Designing a minibinder against the CRISPR system Cms protein Csm2 from Candidatus Aminicenantes bacterium

Target sequence: MNYPKNFSSQSARPTPNNDNKVNEARIKKVLDGDAAEMNKYANELAEYYLPGKENEKLSTSQIRNFLDEIQKMKEFSANKLQLLRPKLAYAAGRHKGRVRDFRDLIEKLIEKTNKDNFDHFKNFVEAIVAYHRFHGGK

Starting binder: QSELSEEEEEELYQRFIAEYTRRFERAKAQGILDREEFDEVEEALADEGPREGYELLPKIKVRDQ

Predicted starting complex, target first:
């Protein structure tokens, strides 16, 4: 099958805010409690996770179920966070594209989450979900 | 092509999660947890399914002592 010939190269712009994937420096700021960065990054990520088609988007029910698992954790538990990873892999791995990038983000967040920043982790995930609903309408 | 029913796949997934959890807890308790080994199992789970993930779990290093 031929793909379109009109592929146009995009101009490469060095911008500090062109994060369409996992950004460890921004994750650090968010987990350190930078609320402005949390909202800005969560909004950008939520817009990125909106594929235009059903087979590539993260479903609202899968996001809700994952959020419910996190909400059930009243306090930090390293073991419980690590044990979310296979559940996320199972849920996300059946979808392609930006669902995989969402999994990568959450796995990086879990890696960097500890007792001191756990509330920031939960707030960030909830912000991503909230912005995702705002942009995608569901 | 695997032709697992939805019910059969869910049962394998639950067995996978139980075994994954037991191995993770043992490896962590023994101080020998190798994240890359668990990453490989998770990728098999994601790409192939719970049968393939489950079959890789015994390859994760834990001390038999």
């Amino acid at each position: 099958m031929n793909y379109p010939k009109n592929f146009s190269s995009q101009s490469a712009r060095p911008t500090p805010n062109n994060d369409n994937k996992v950004n460890e420096a921004r994750i650090k700021k968010v987990l350190d409690g930078d609320a402005a960065e949390m909202n800005k990054y969560a909004n950008e990520l939520a817009e990125y996770y909106l594929p235009g088609k059903e087979n590539e988007k993260l479903s609202t029910s899968q996001i809700r179920n994952f959020l419910d698992e996190i909400q059930k954790m009243k306090e930090f538990s390293a073991n419980k966070l690590q044990l979310l990873r296979p559940k996320l892999a199972y849920a996300a791995g059946r979808h392609k594209g930006r669902v995989r990038d969402f999994r990568d983000l959450i796995e990086k967040l879990i890696e960097k989450t500890n007792k001191d920043n756990f509330d920031h982790f939960k707030n960030f995930v909830e912000a991503i979900v909230a912005y995702h609903r705002f942009h995608g309408g569901k | 092509q695997s032709e697992l029913s939805e019910e059969e796949e869910e049962e394998l997934y639950q067995r996978f999660i139980a075994e994954y959890t037991r191995r993770f807890e043992r490896a962590k308790a023994q101080g020998i947890l190798d994240r890359e080994e668990f990453d490989e199992v998770e990728e098999a789970l994601a790409d192939e399914g719970p049968r393939e993930g489950y079959e890789l779990l015994p390859k994760i290093k834990v001390r038999d002592q």

Every structure and binding outcome here comes from computation, and none was measured in an experiment.

1. Y13F/F24Q/D39E was predicted to be strongly deleterious relative to the starting design, which remained the current lead. In the starting binder, Tyr13 lay against the target's Tyr90, Phe24 covered target residues Asn79, Gln82 and Leu83, and Asp39 paired with the target's Arg85. The mutant could not be placed reliably on the target. Trading the Phe24 ring for a polar amide may have cost hydrophobic contact, but any of the three replacements could have contributed.

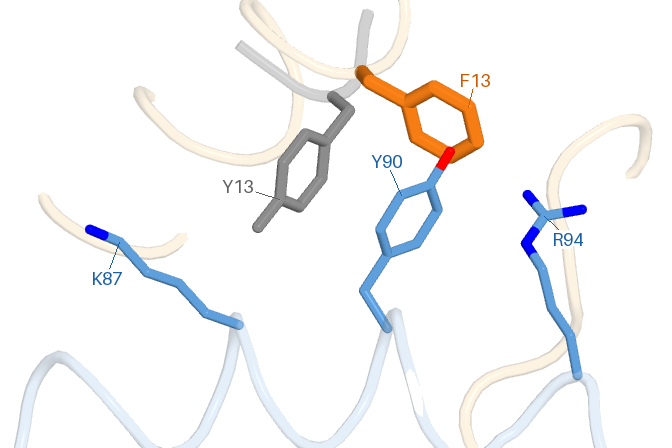
Y13F overlaid on the earlier pose near target Lys87, Tyr90 and Arg94, with the old side chain gray, the new one orange and target residues blue. The close-ups each come from a single predicted structure, whose polar contacts are dashed; some don't hold up in repeat predictions, and the text doesn't count them.

2. E9D/A18K/L45I was predicted to stabilize the complex and became the current lead. The pose shifted, and in helix 1 the shorter Asp9 kept the glutamate's hydrogen bond to target Tyr90 and salt bridge to Arg94, while packing against both and adding a hydrogen bond to Gln62. In helix 2, Ile45 touched the target's Ala89 and Tyr90, where leucine had touched Pro86 and Tyr90. Position 18 made no lasting contact either way, so the other two replacements seem the likelier contributors.

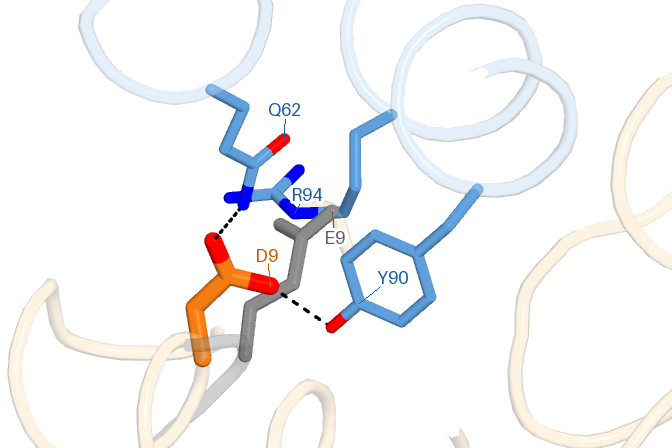
E9D with target Gln62, Tyr90 and Arg94, the old binder overlaid on the new pose.

3. F16M/E40L/E43R/I60G was predicted to destabilize the complex severely, and no dependable pose emerged. In the current lead, Phe16 rested on the target's Pro86 and Glu43 formed salt bridges with its Arg13 and Arg103, while Glu40 and Ile60 stayed out of the interface. An arginine at 43 would plausibly repel those former partners, though the charge reversal was not tested alone.

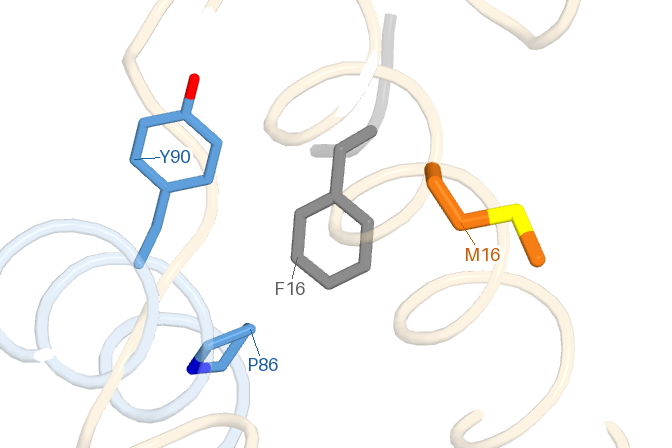
F16M overlaid on the earlier pose beside target Pro86 and Tyr90.

4. R35W was predicted to be deleterious and was dropped. Arg35, in helix 2, had hydrogen-bonded to the target's Gln82 despite sitting near the like charge of target Arg85. Tryptophan removed that repulsion but only packed against Gln82. Elsewhere, the binder's Asp47 gained a salt bridge to target Arg100, while its Glu25 lost a hydrogen bond to target Asn79. A bulky ring may fit this polar spot poorly and unsettle other contacts.

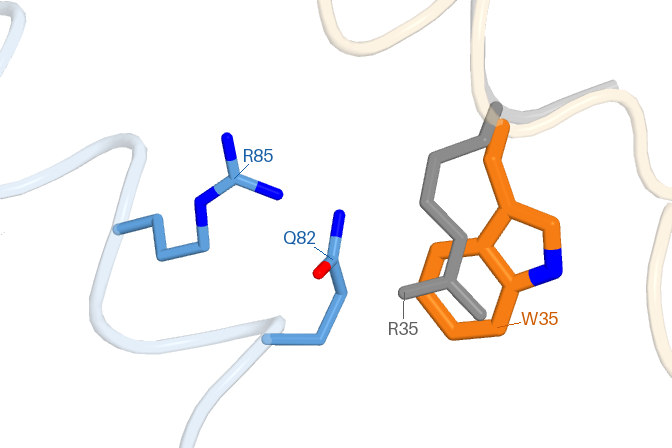
R35W next to target Gln82 and Arg85.

5. For D9F/E36D/E42A, the predicted effect was strongly deleterious, with no trustworthy placement on the target. Phenylalanine could not reproduce Asp9's polar bonds to target Gln62, Tyr90 and Arg94. Alanine gave up Glu42's salt bridge to target Arg85 and probably some of its packing on Pro86 and Ala89. Position 36 had no steady partner, which leaves suspicion shared between the other two.

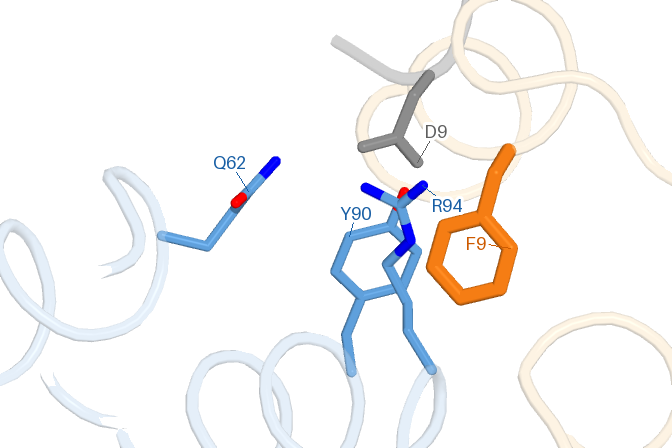
D9F among target Gln62, Tyr90 and Arg94.

6. Q1M/Y20L/D39A/E43M was predicted to destabilize the complex greatly, and its binding mode was unresolved. Gln1 had been clear of the target, but Tyr20 had covered the target's Leu83 and Pro86. Asp39 had paired with target Arg85, and Glu43 with target Arg13 and Arg103. Neutralizing both acids opposite such a basic surface is a plausible cause, as is removing the aromatic ring.

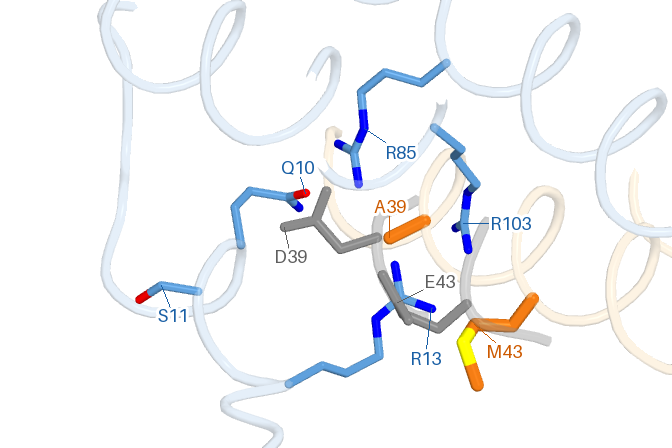
E43M and D39A with target Gln10, Ser11, Arg13, Arg85 and Arg103.

7. E42V was predicted to be beneficial, and this mutant took over as the current lead. Glu42 had formed a salt bridge with the target's Arg85, but it also lay near the target's negatively charged Glu107. Valine kept the packing on Arg85 and Pro86 with neither charge interaction. As the pose shifted, binder Tyr13 reached target Gln62 and binder Ala46 settled on target Ala89, though Asp9 lost its hydrogen bonding to target Tyr90. A compact nonpolar side chain apparently suited position 42 better than a salt bridge did.

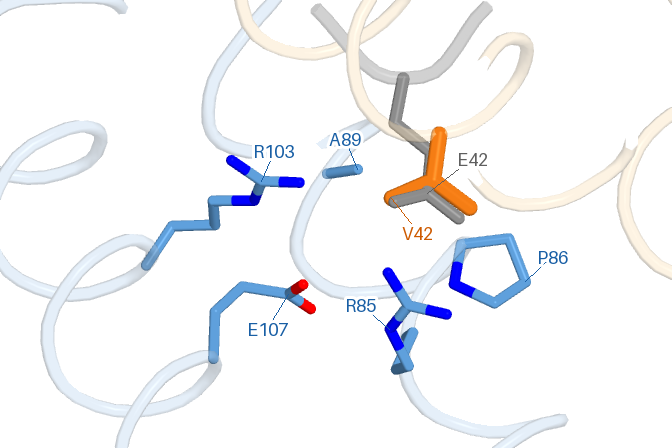
E42V with target Arg85, Pro86, Ala89, Arg103 and Glu107.

8. Y20L/V42D/I45F was predicted to be highly deleterious and yielded no credible pose. All three positions had supplied packing: Tyr20 on target Leu83 and Pro86, Val42 on Arg85 and Pro86, and Ile45 on Ala89 and Tyr90. The mutant removed one ring, put a charge back at 42 and enlarged 45, and these effects could not be separated.

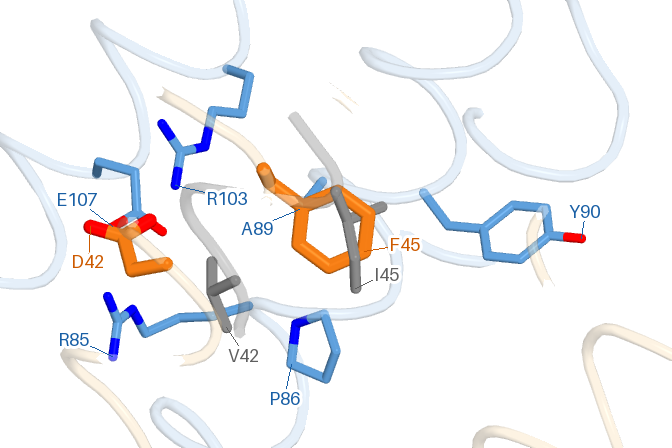
V42D and I45F overlaid on the earlier pose near target Arg85, Pro86, Ala89, Tyr90, Arg103 and Glu107.

9. L12Y/F16L/R35A was predicted to destabilize the complex substantially. In helix 1, Leu12 had grazed the target's Tyr90, whereas tyrosine found no steady partner. Phe16 had packed against Tyr90, but leucine only brushed target Pro86. Ala35 lost the arginine's contact with target Gln82. The binder shifted and its Asp9 lost the salt bridge to target Arg94, so part of the damage may have been indirect.

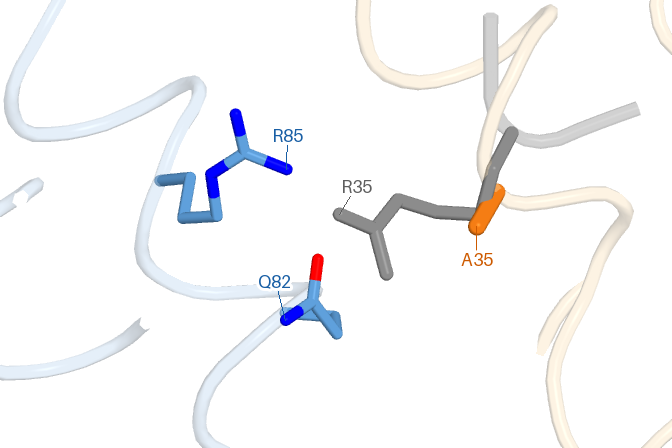
R35A beside target Gln82 and Arg85.

10. A large destabilization of the complex was predicted for E40R/V42D/I45F. Position 40 stayed out of contact. In the shifted pose, Asp42 only skimmed the target's Arg85 and Pro86, where valine had packed, and formed no salt bridge. Phe45 added target Pro86 to the Ala89 and Tyr90 that isoleucine had touched. Since mutant 8 shared V42D/I45F, this pair looks unfavorable, although neither member was isolated.

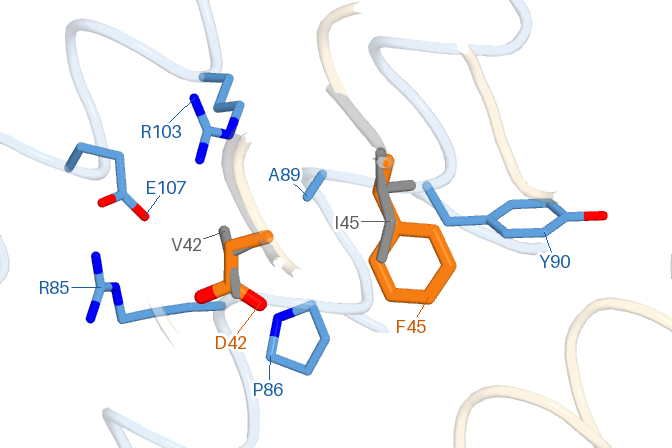
V42D and I45F with target Arg85, Pro86, Ala89, Tyr90, Arg103 and Glu107.

11. S2P/V42F/I45L was predicted to be markedly deleterious. Position 2 made no lasting contact before or after. Phe42 packed on the same target residues as valine, Arg85 and Pro86, while Leu45 kept Ala89 and Tyr90, added Pro86 and made a backbone hydrogen bond with target Gly93. These local contacts do not explain the result. The pose did shift, breaking the hydrogen bond from binder Arg35 to target Gln82, so the ring at 42 may have been too large for helix 2 to sit as before.

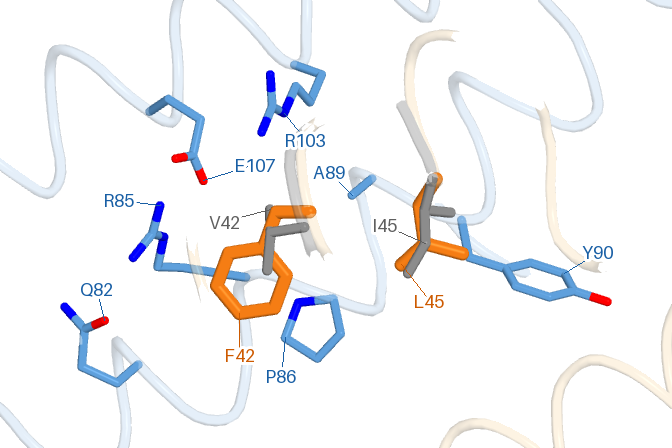
V42F and I45L with target Gln82, Arg85, Pro86, Ala89, Tyr90, Arg103 and Glu107.

12. Y20R/E25Q/D47N was predicted to destabilize the complex sharply, leaving its pose uncertain. Arginine replaced the Tyr20 ring with a positive charge over the target's nonpolar Leu83 and Pro86. Glutamine could in principle have kept Glu25's hydrogen bond to target Asn79, but asparagine could not keep Asp47's salt bridge to target Arg100. Each replacement also made the binder more positive, probably a poor match for this arginine-rich surface.

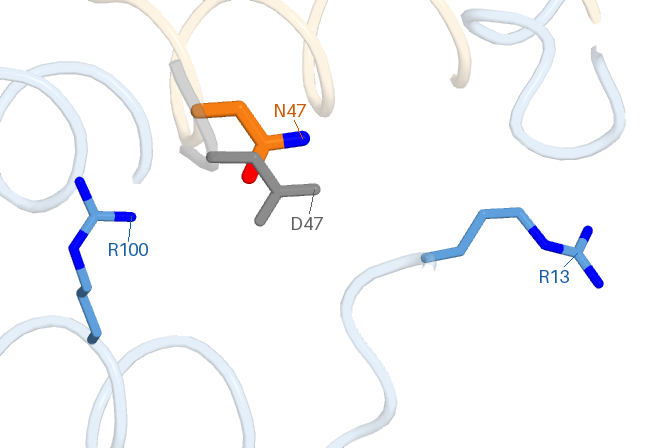
D47N near target Arg13 and Arg100.

13. D9S was predicted to be strongly deleterious. Asp9 had hydrogen-bonded to the target's Gln62 and formed a salt bridge with its Arg94, whereas the short, neutral serine made only glancing contact with these and Tyr90. The binder's Phe16 also lost its packing on target Tyr90. As a single replacement, this is good evidence that the carboxylate anchored this end of helix 1 in the models.

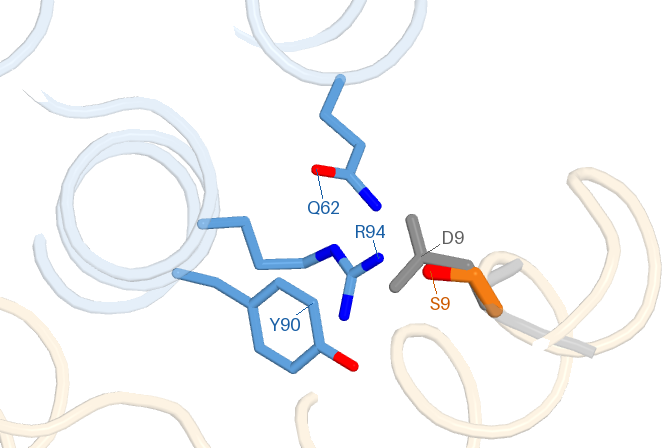
D9S among target Gln62, Tyr90 and Arg94.

14. E40R/E48Q/R51Q was predicted to be neutral, so the current lead was kept. None of the original side chains had a steady target partner, and Arg40 found none either. Gln48 brushed the target's Gln10 and Ser11, and Gln51, in helix 3, packed on its Tyr3. These contacts with the target's N-terminal loop brought no net gain, suggesting that the periphery tolerated changes in charge.

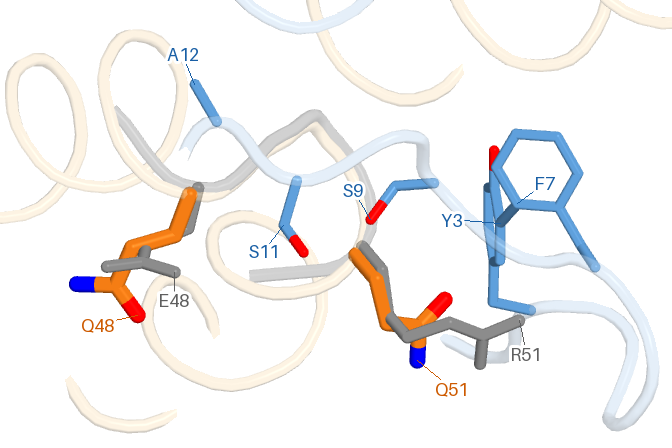
R51Q and E48Q with target Tyr3, Phe7, Ser9, Ser11 and Ala12, the old binder overlaid on the new pose.

15. The prediction for I17Y/R35P/D39V/A44G was severely deleterious. Tyr17 kept isoleucine's packing on target Pro86 and Lys87 and added a hydrogen bond to the backbone of Leu83. However, Pro35 lost touch with target Gln82, and Val39 gave up the salt bridge to target Arg85. Position 44 made no contact, but glycine and proline both tend to weaken helices, so a less stable helix 2 may have contributed to the shifted pose.

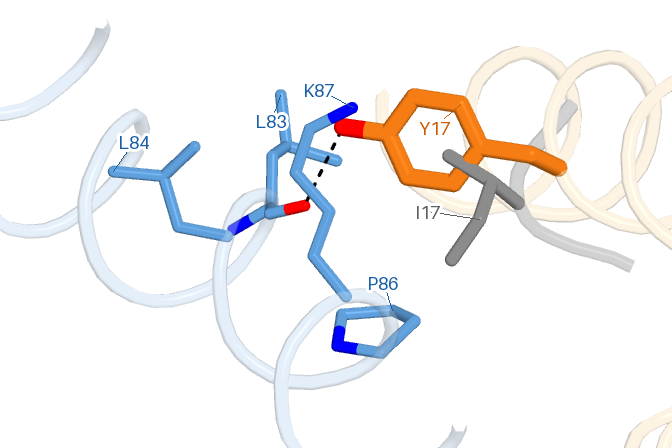
I17Y with target Leu83, Leu84, Pro86 and Lys87.

16. L12I/I17D/E43D was predicted to destabilize the complex considerably. Ile12 grazed the target's Tyr90 as leucine had, and Asp43 kept the salt bridge to target Arg103. The clearest change was at 17, where aspartate exchanged packing on target Pro86 and Lys87 for a salt bridge to Lys87. The pose shifted, and binder Thr21 and Phe24 came off target Leu83 and Gln82, respectively. The new ion pair probably could not make up for the lost nonpolar contact.

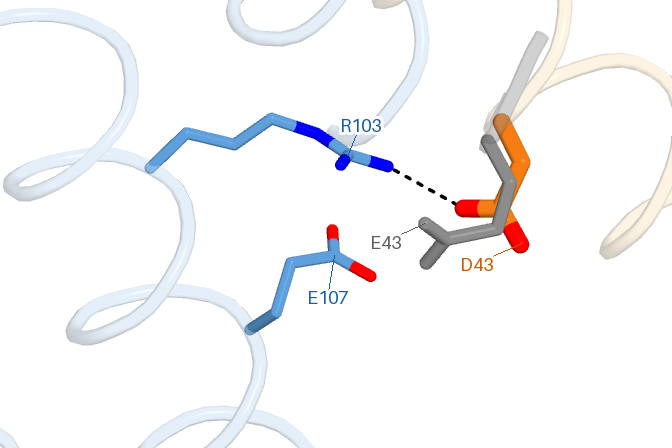
E43D near target Arg103 and Glu107.

17. S2P/Q30N/R35K/I45V was predicted to stabilize the complex and became the current lead. Pro2 lightly touched the target's Phe7, and position 30 stayed out of contact. Lys35 lost the hydrogen bond to target Gln82 and still sat near Arg85, so that bond was evidently dispensable. Val45 kept the packing on target Ala89 and Tyr90, while binder Asp9 and Tyr13 gained hydrogen bonds to Tyr90. The smaller valine may have let that tyrosine settle better, but no single replacement can be credited.

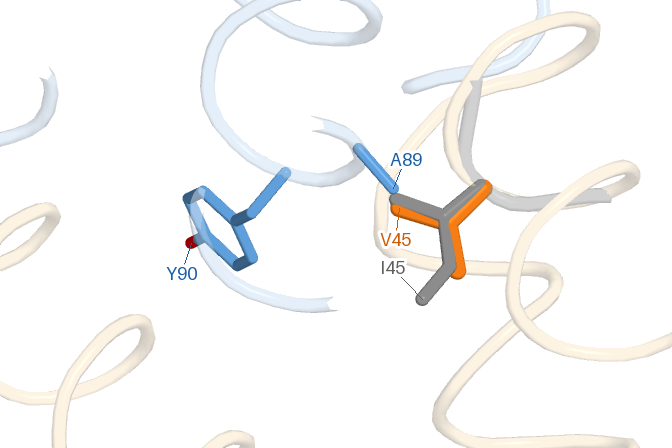
I45V against target Ala89 and Tyr90, the old binder overlaid on the new pose.

18. E19N/F24L/K35Q/E52P was predicted to be strongly deleterious, and the current lead stood. The binder adopted a different pose, in which Leu24 touched the target's Leu83 but not Gln82, both of which phenylalanine had covered. Gln35 escaped the repulsion from target Arg85 and hydrogen-bonded to Asn79. Position 19 remained out of contact, and Pro52 lost a faint contact with target Gln10. The smaller side chain at 24 and the proline in helix 3 are both plausible causes.

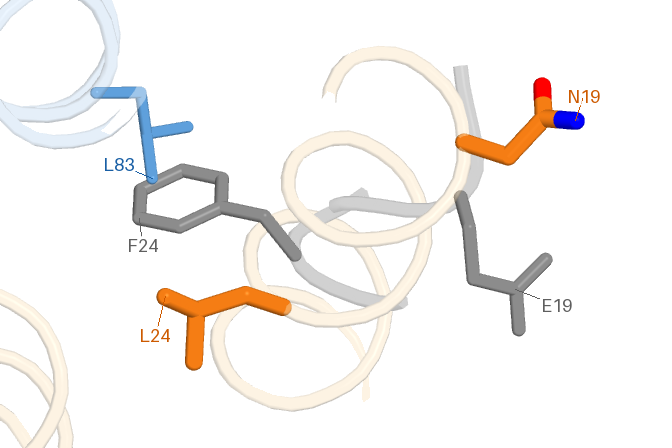
F24L and E19N with target Leu83, the old binder overlaid on the new pose.

The best design overall was mutant 17, which differed from the start by S2P/E9D/A18K/Q30N/R35K/E42V/L45V. It was predicted to form a far more stable complex than the starting design, with a confidently modelled interface.

Final binder: QPELSEEEDEELYQRFIKEYTRRFERAKANGILDKEEFDEVVEAVADEGPREGYELLPKIKVRDQ

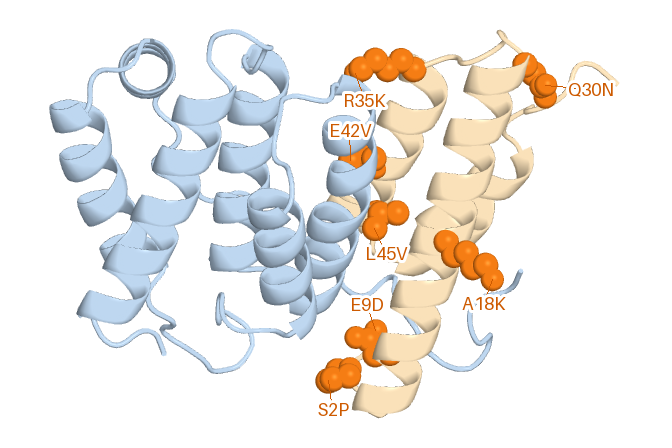
The whole final complex, with the target pale blue, the binder pale orange and side chains that differ from the start as orange spheres.

Against Csm2, the predictions favor a binder that covers the helical surface from target Leu83 to Tyr90 with nonpolar side chains and meets the surrounding arginines with acids. The clearest evidence, from single replacements, supports aspartate at binder position 9, facing target Gln62 and Arg94, and a compact hydrophobe such as valine at 42, against target Arg85 and Pro86.

The remaining preferences are less certain because they rest on combined replacements. In helix 1, the models favor aromatic rings at 13, 16, 20 and 24 and isoleucine at 17. In helix 2, they favor a small branched residue at 45, against target Ala89 and Tyr90, and acids at 39, 43 and 47, opposite target Arg85, Arg103 and Arg100. Lysine or arginine was tolerated at 35, and contacts with the target's N-terminal loop were present but not shown to help.

The predictions argue against neutralizing Asp9, placing bulky rings at 35, 42 or 45, adding charge at 17, 20 or 42, and introducing proline or glycine within the helices.